# Side-chain replacements in a nanobody against a phage ssDNA-binding protein

The target, a single-stranded DNA-binding protein from an unclassified Caudoviricetes phage: MAMPTISGSNATVFGGKDQELKYDVGQYGAYVLFNLGMQKAKKDQYGEWETTAKTTIKAAAYGELAEFIKDNIQHLDKVDFTAEMTGVDLWEGKDGTQANIQVKILTIGAPFRKKEDSGY

The starting nanobody: QVQLVESGGGSVQAGGSLRLSCVASGDISSILLMGWFRQAPGKEREGVAALFPSDGTTYYADSVKGRFTVSLDNAKNTVYLQMNSLKPEDTALYYCAAHKWGSGGPLSLDLEYYWGQGTQVTVSA

Co-folded model of the target and the binder:
């Protein structure tokens, strides 16, 4: 069975409770665990910003990609990514049952942003 | 909860072949990695071969590359280890292992590990 591929842009990297990505070296090489946060917002009819969608994704990476992430990406960084879906976490939060998509990272890196022309 | 049950072990002469099977059951939808470990008497357990169910990428210890092949039958939730050109030093108790995401929401960044009971492989000279 083929698993869905998911991509995102300008996602925020989050660590766990200690605000750090979890890196370790296992028998088959390095791995890193972290979260990716994304949201959309629109102005409502009164001009106020309103979040219209919000997603937190649990992400794993392995091998050389895990080493790259450990060395180059930290809590609160912005990234573009592609990933394969590996499951869904259901857990009880303050507002009842919550669901988070779980993924294995395929590609990840800093998003391109065009610099504003400063006239220098 | 994930349960892993190995089968297919036995005795074989050097140069022979065996195929190990591991059937996974329970909450298997979130398994990230499945594979095989082995432990010979008086030695530490070592990784042998693994694969990622999501894309079929495989991983092998140097000592078994070219001789062993790991594969997955998704319809049967079964991972296999085809062992060819067996040597006496391959004699060990072979364990199926898997890891998946731990529960607990975004603040909990953990993996859960599951192990089978092992199946004995004995290779005589």
């Amino acid at each position: 069975m083929a698993m869905p591929t998911i991509s995102g842009s300008n996602a925020t990297v989050f660590g766990g409770k200690d605000q750090e990505l979890k890196y370790d070296v296992g028998q088959y090489g390095a791995y890193v665990l972290f979260n990716l946060g994304m949201q959309k917002a629109k102005k409502d009819q009164y001009g106020e910003w309103e979040t219209t969608a919000k997603t937190t994704i649990k992400a794993a990476a392995y091998g050389e990609l895990a080493e790259f992430i450990k060395d180059n990406i930290q809590h609160l960084d912005k990234v573009d990514f592609t990933a394969e879906m590996t499951g869904v976490d259901l857990w009880e939060g303050k507002d009842g049952t919550q669901a988070n998509i779980q993924v294995k990272i395929l590609t990840i890196g800093a998003p391109f942003r065009k610099k504003e022309d400063s006239g220098y | 909860q994930v349960q892993l049950v190995e089968s297919g072990g036995g005795s074989v002469q050097a140069g022979g072949s065996l195929r190990l099977s591991c059937v996974a059951s329970g909450d298997i939808s979130s398994i990230l990695l499945m594979g095989w470990f082995r432990q010979a008497p008086g030695k530490e357990r070592e990784g042998v071969a693994a694969l990622f169910p999501s894309d079929g990428t495989t991983y092998y210890a140097d000592s078994v590359k070219g001789r062993f092949t790991v594969s997955l039958d998704n319809a049967k939730n079964t991972v296999y280890l085809q062992m060819n050109s067996l040597k006496p030093e391959d004699t060990a108790l072979y364990y199926c292992a898997a890891h998946k995401w731990g529960s607990g929401g975004p603040l909990s960044l953990d993996l859960e590990y599951y192990w089978g009971q092992g199946t004995q492989v004995t290779v005589s000279a």

The site is mostly β-strands. The binder's CDR3 runs across target Leu33, Lys58 and Ala60 to the loop at Gly15 to Lys17. CDR2 meets target Tyr62, Glu84 and Lys104, CDR1 reaches target Thr86, and framework residues help hold target Gln27 and Tyr28. Numbering is sequential along each chain and follows no antibody scheme.

Every structure and every effect on binding here is computed by a model, not measured. Each candidate is made from, and compared with, the best design so far, called the reference.

1. L109I ranks far worse than the starting design. Leu109 in CDR3 lies against target Gly15, Gly16, Leu33 and Phe34, and with isoleucine the model cannot place the binder reliably. Size and hydrophobicity hardly change, so branching next to the backbone probably fits this spot poorly.

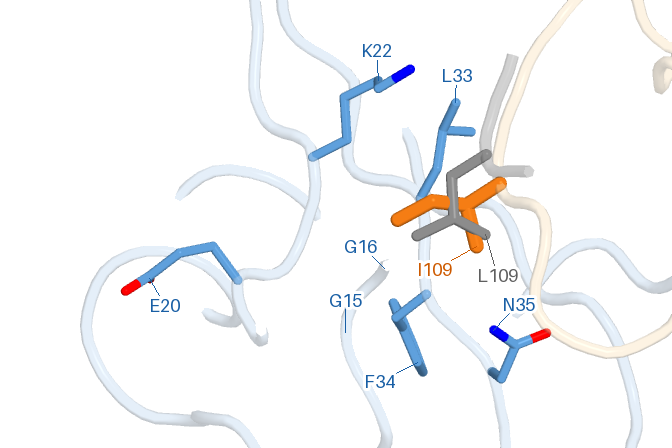
L109I, with the old side chain gray, the new one orange and target residues, including Gly15, Gly16, Leu33 and Phe34, blue. Throughout, dashed lines are the polar contacts of just the one model drawn; the text goes by what most predictions agree on, which may be fewer bonds.

2. L111E + Y113L is predicted to bind worse. Binder Leu111 covers target Tyr31 and Leu33, while binder Tyr113 only grazes that tyrosine. No dependable pose emerges. A carboxylate on a hydrophobic patch is the likelier problem, although the replacements are not separated.

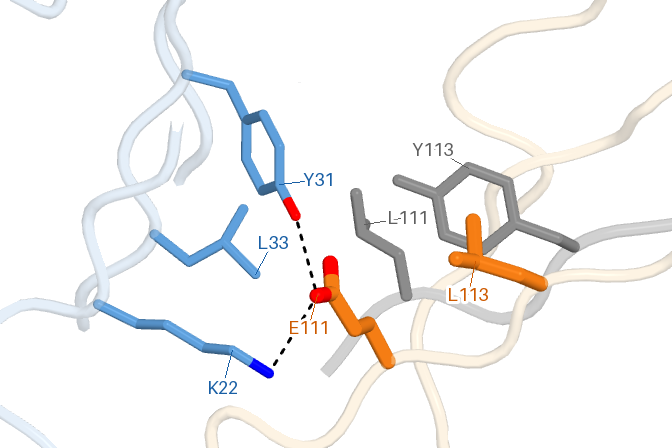
L111E + Y113L beside target Lys22, Tyr31 and Leu33.

3. With H99L + P106E, predicted affinity decreases. Binder His99 hydrogen-bonds to target Tyr62, whereas leucine finds no lasting partner. Glu106 keeps the proline's packing on target Thr56 and Trp91, and trades a backbone bond to Asn35 for hydrogen bonds to Thr56 and Lys58. Either lost bond could matter.

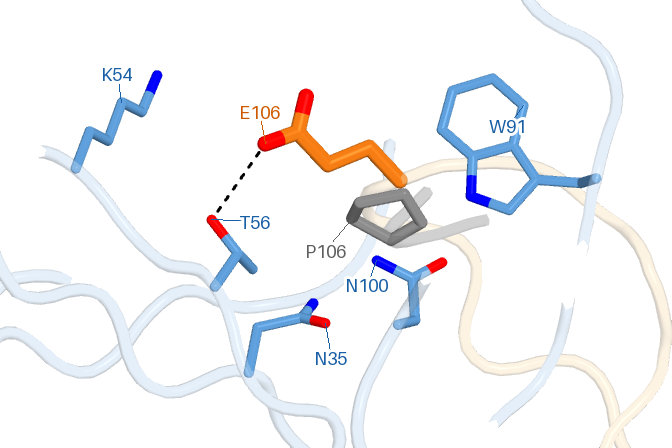
P106E with target Asn35, Thr56 and Trp91.

4. D110F + L111P is computed to be strongly unfavorable. It removes the Asp110 salt bridge to target Lys22 and the leucine resting on target Tyr31 and Leu33, and the binder's placement becomes uncertain. Proline may also distort CDR3.

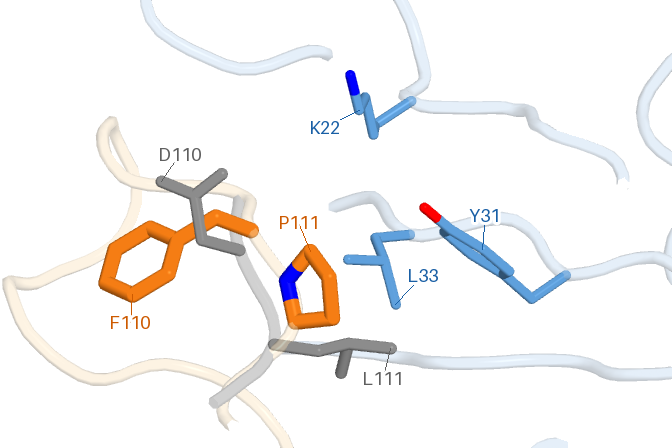
D110F + L111P near target Lys22, Tyr31 and Leu33.

5. L32D + L107S is less likely to bind, by the model. In the reference, Leu32 touches target Thr86, and Leu107 holds target Lys17 through packing and a main-chain hydrogen bond. The new complex is too uncertain to read, but partly burying a charge at binder position 32 is a plausible cost.

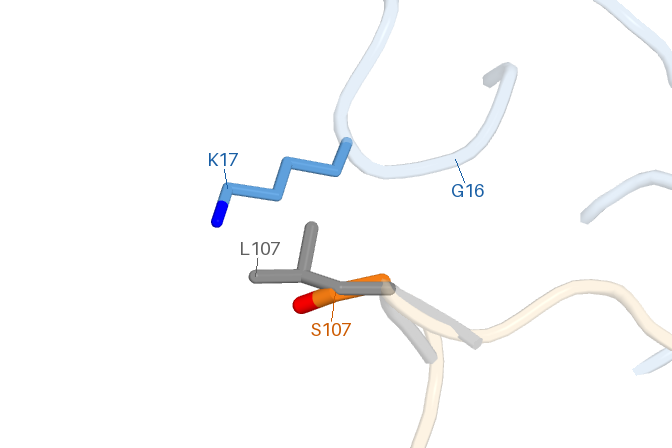
L107S next to target Gly16 and Lys17.

6. S30G + L107T ranks better and becomes the reference. Ser30's hydrogen bond to target Gln102 gives way to a main-chain bond between Gly30 and target Thr86, while Thr107 keeps both interactions with target Lys17. Nearby, binder Ser29 bonds to the backbone of target Val88, and binder Leu32 reaches target Ala60. Glycine may let CDR1 settle closer, though the gain belongs to the pair.

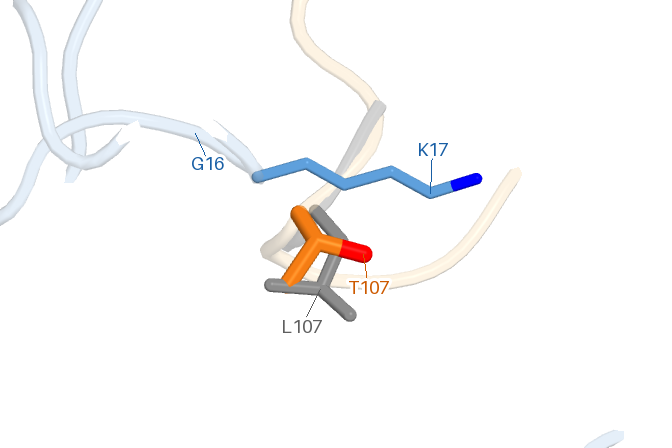
L107T next to target Gly16 and Lys17.

7. A50E + P106E is predicted to bind worse. Glu50 still touches target Tyr28, but binder Leu33, Trp36 and Phe37 lose their contacts with that residue, suggesting that the larger, charged side chain displaces it. Glu106 again bonds to target Thr56 and lacks the proline's backbone bond to target Asn35.

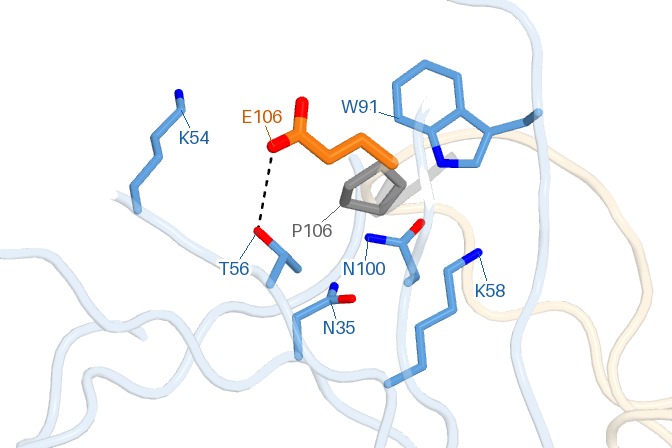
P106E among target Asn35, Thr56, Lys58 and Trp91.

8. W101F increases predicted affinity and is carried forward. The smaller ring keeps the tryptophan's contacts with target Lys58, Ala59, Ala60 and Gln102 and gives up target Leu33. Binder Leu109 gains target Lys22, while the Ser29 bond in CDR1 disappears. The contacts do not clearly explain the gain; phenylalanine may simply sit more comfortably on these strands.

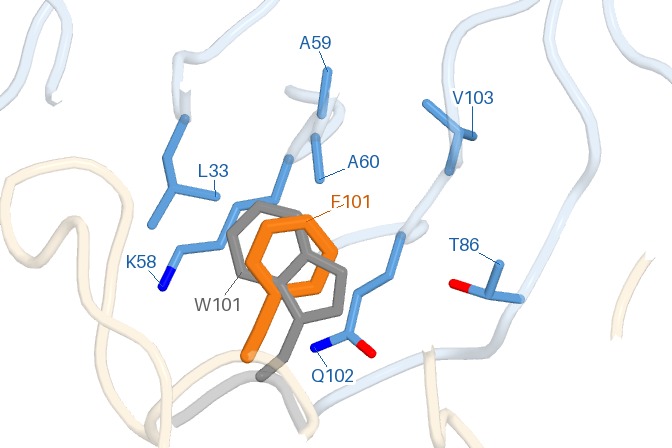
W101F over target Leu33, Lys58, Ala59, Ala60 and Gln102.

9. L111I is computed to be unfavorable. Isoleucine meets the same target residues, Tyr31 and Leu33, but hydrogen bonds from binder His99 to target Tyr62 and from binder Gly104 to target Lys58 are lost. The β-branch may shift the rest of CDR3.

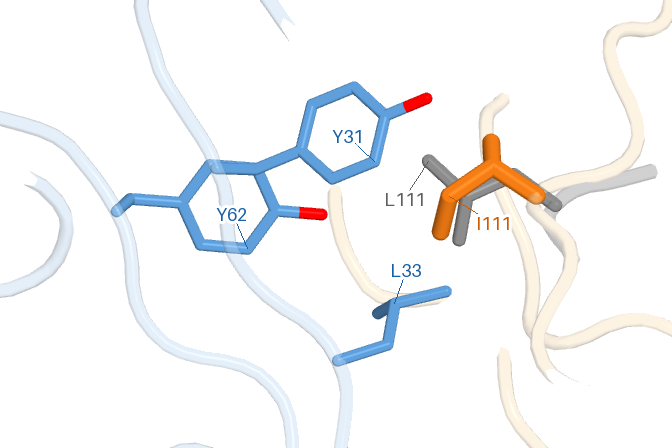
L111I with target Tyr31, Leu33 and Tyr62.

10. S54Y + F101E ranks far worse. Tyr54 abandons the serine's hydrogen bond to target Glu84 and bonds to the backbone of target Thr86. Glu101 still touches target Lys58 and Gln102 but leaves Ala59 and Ala60. Despite the nearby lysine, this patch seems to prefer a ring to a charge, though either replacement may contribute.

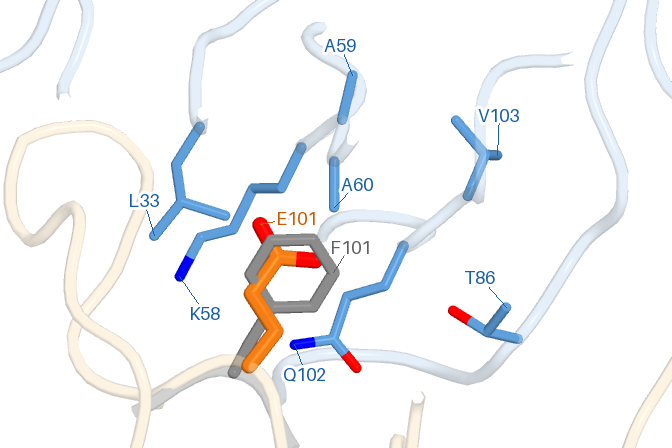
F101E over target Lys58, Ala59, Ala60 and Gln102.

11. F52L + F101W is much less likely to bind, by the model. Leu52 keeps the phenylalanine's partners, target Tyr62 and Lys104, and Trp101 regains target Leu33. Restoring tryptophan undoes the gain of candidate 8, and losing the flat aromatic face at binder position 52 probably adds to the cost.

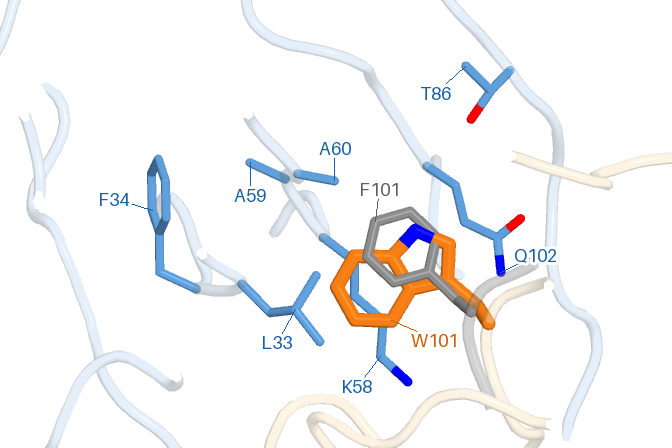
F101W over target Leu33, Lys58, Ala60 and Gln102.

12. F52W + T107G is predicted to bind better, and both replacements enter the reference. Trp52 presents a broader ring to the same target Tyr62 and Lys104. Gly107 loses the packing on target Lys17 but retains the main-chain bond, which needs no side chain. Binder His99 now also leans on target Tyr62, and binder Gly104 bonds to target Asn100. Wider aromatic coverage, a freer loop or both could be responsible.

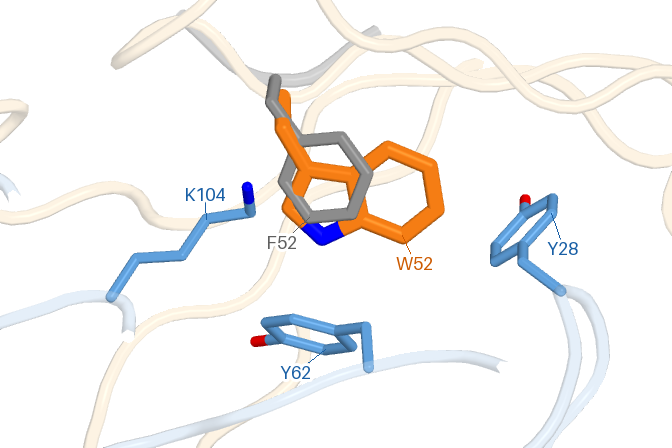
F52W beside target Tyr28, Tyr62 and Lys104.

13. With L109Y, predicted affinity decreases sharply. Tyrosine keeps most of the leucine's neighbors and adds a hydrogen bond to the backbone of target Gly16, but loses target Lys58. Backbone bonds from binder Gly105 to target Lys58 and from binder Pro106 to target Asn35 also go, as though the longer side chain pries the loop away.

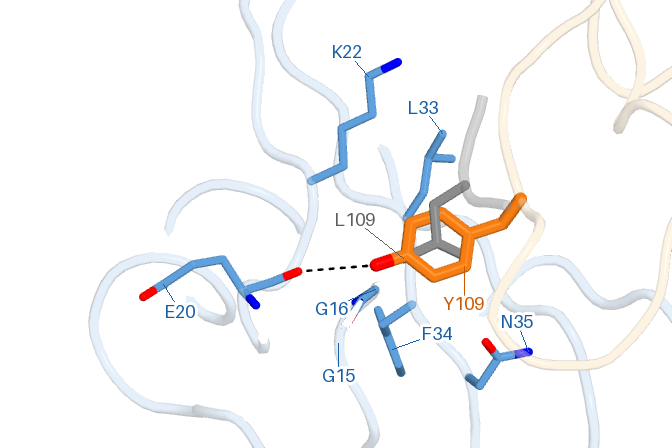
L109Y among target Gly16, Lys22, Leu33, Phe34 and Asn35.

14. S54D + F101V is computed to be highly unfavorable, and no trustworthy pose results. Ser54 hydrogen-bonds to target Glu84, which an aspartate would be expected to repel. Valine is probably also too short to cover target Lys58 to Ala60 and Gln102 as the phenylalanine does.

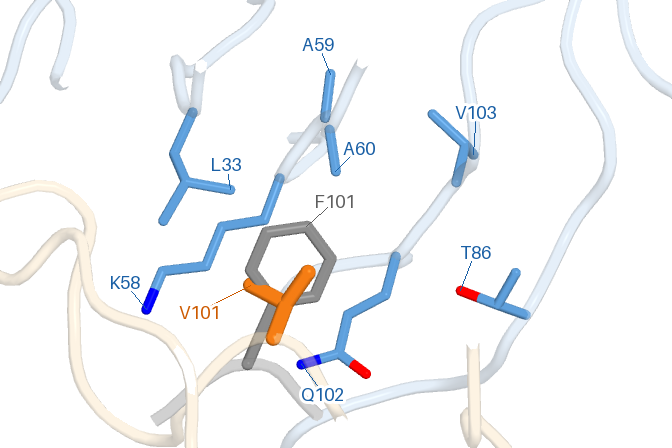
F101V over target Lys58, Ala59, Ala60 and Gln102.

15. D55R ranks worse. Asp55 forms a salt bridge with target Lys104 while sitting close to the like-charged target Glu84. Arginine pairs with that glutamate and touches target Leu106, but forfeits the lysine. The original bridge seems worth more than relief of the repulsion.

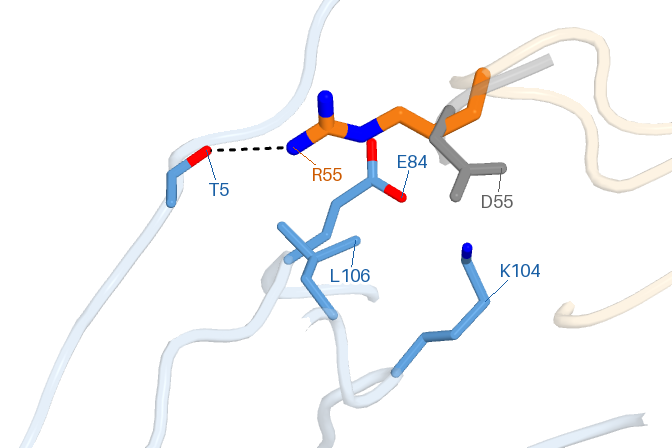
D55R with target Glu84, Lys104 and Leu106.

16. S103R leaves predicted affinity essentially unchanged and is not kept. Serine only brushes target Asp89; arginine lies against it without forming a salt bridge. The position appears peripheral, so the added contact may be worth little.

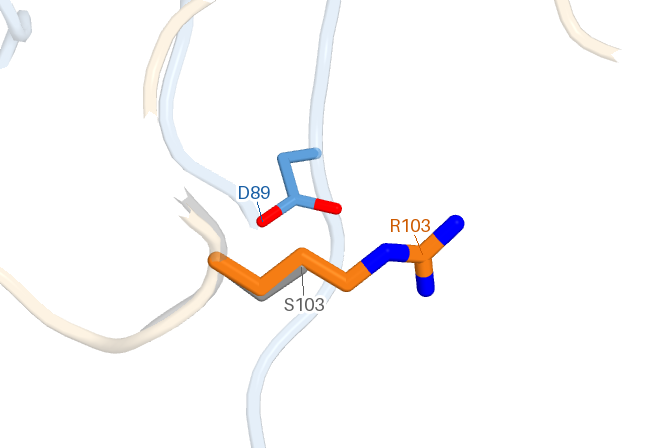
S103R beside target Asp89.

17. L32F + S108P is predicted to bind far worse. In the reference, Leu32 fits against target Ala60 and Thr86, and the Ser108 backbone bonds to target Lys58. The model settles on no clear arrangement for this candidate. The ring could crowd CDR1, or proline could bend CDR3 out of register.

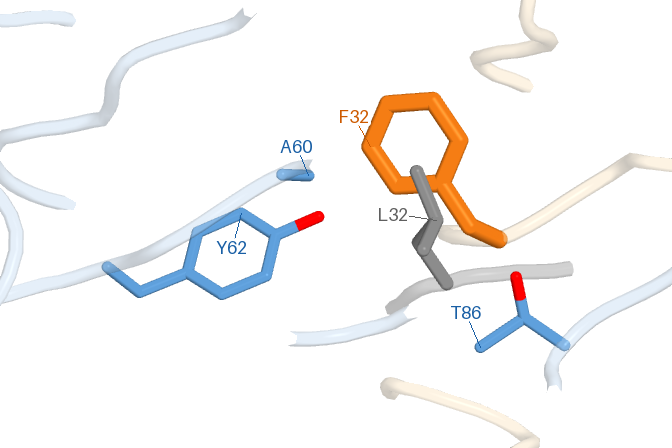
L32F near target Ala60, Tyr62 and Thr86.

18. W52F + G104S ranks worse. Phe52 still meets target Tyr62 and Lys104, with a smaller ring. Ser104 loses the glycine's backbone bonds to target Lys58 and Asn100 and only skims target Asp89 and Trp91. The turn may need glycine's flexibility, but the two effects cannot be separated.

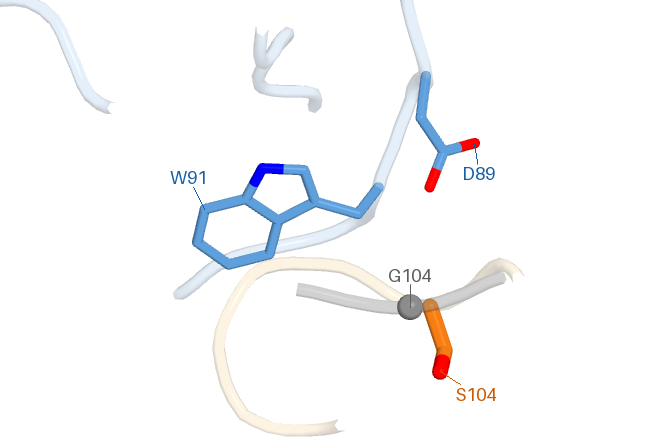
G104S near target Asp89 and Trp91.

The best design is candidate 12, which carries S30G + F52W + W101F + L107G relative to the start. It ranks far better than the starting nanobody, and its interface is predicted with confidence.

Its sequence: QVQLVESGGGSVQAGGSLRLSCVASGDISGILLMGWFRQAPGKEREGVAALWPSDGTTYYADSVKGRFTVSLDNAKNTVYLQMNSLKPEDTALYYCAAHKFGSGGPGSLDLEYYWGQGTQVTVSA

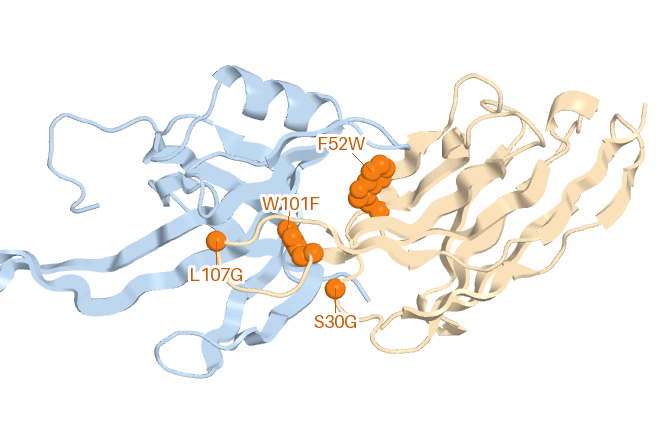
The whole final complex, with the target pale blue, the binder pale orange and the side chains that differ from the start as orange spheres.

For this target, the predictions favor hydrophobic side chains of quite specific shape. Binder position 109 prefers leucine to isoleucine or tyrosine against target Gly15, Gly16, Leu33 and Phe34, and position 111 prefers leucine over target Tyr31 and Leu33. Phenylalanine at 101 suits the target strand from Lys58 to Ala60. A large aromatic at 52 appears to suit target Tyr62 and Lys104, though that evidence comes from paired replacements.

Around these anchors, the favored design makes backbone hydrogen bonds through glycines at 30, 104, 105 and 107. It keeps Asp55 for target Lys104, Ser54 for target Glu84, His99 for target Tyr62 and a small Ala50 beside target Tyr28. The predictions argue against β-branching at 109 or 111 and charge reversal at 55. With less certainty, because the replacements come in pairs, they also disfavor new acidic residues at 32, 50, 54, 101, 106 or 111, and proline at 108 or 111.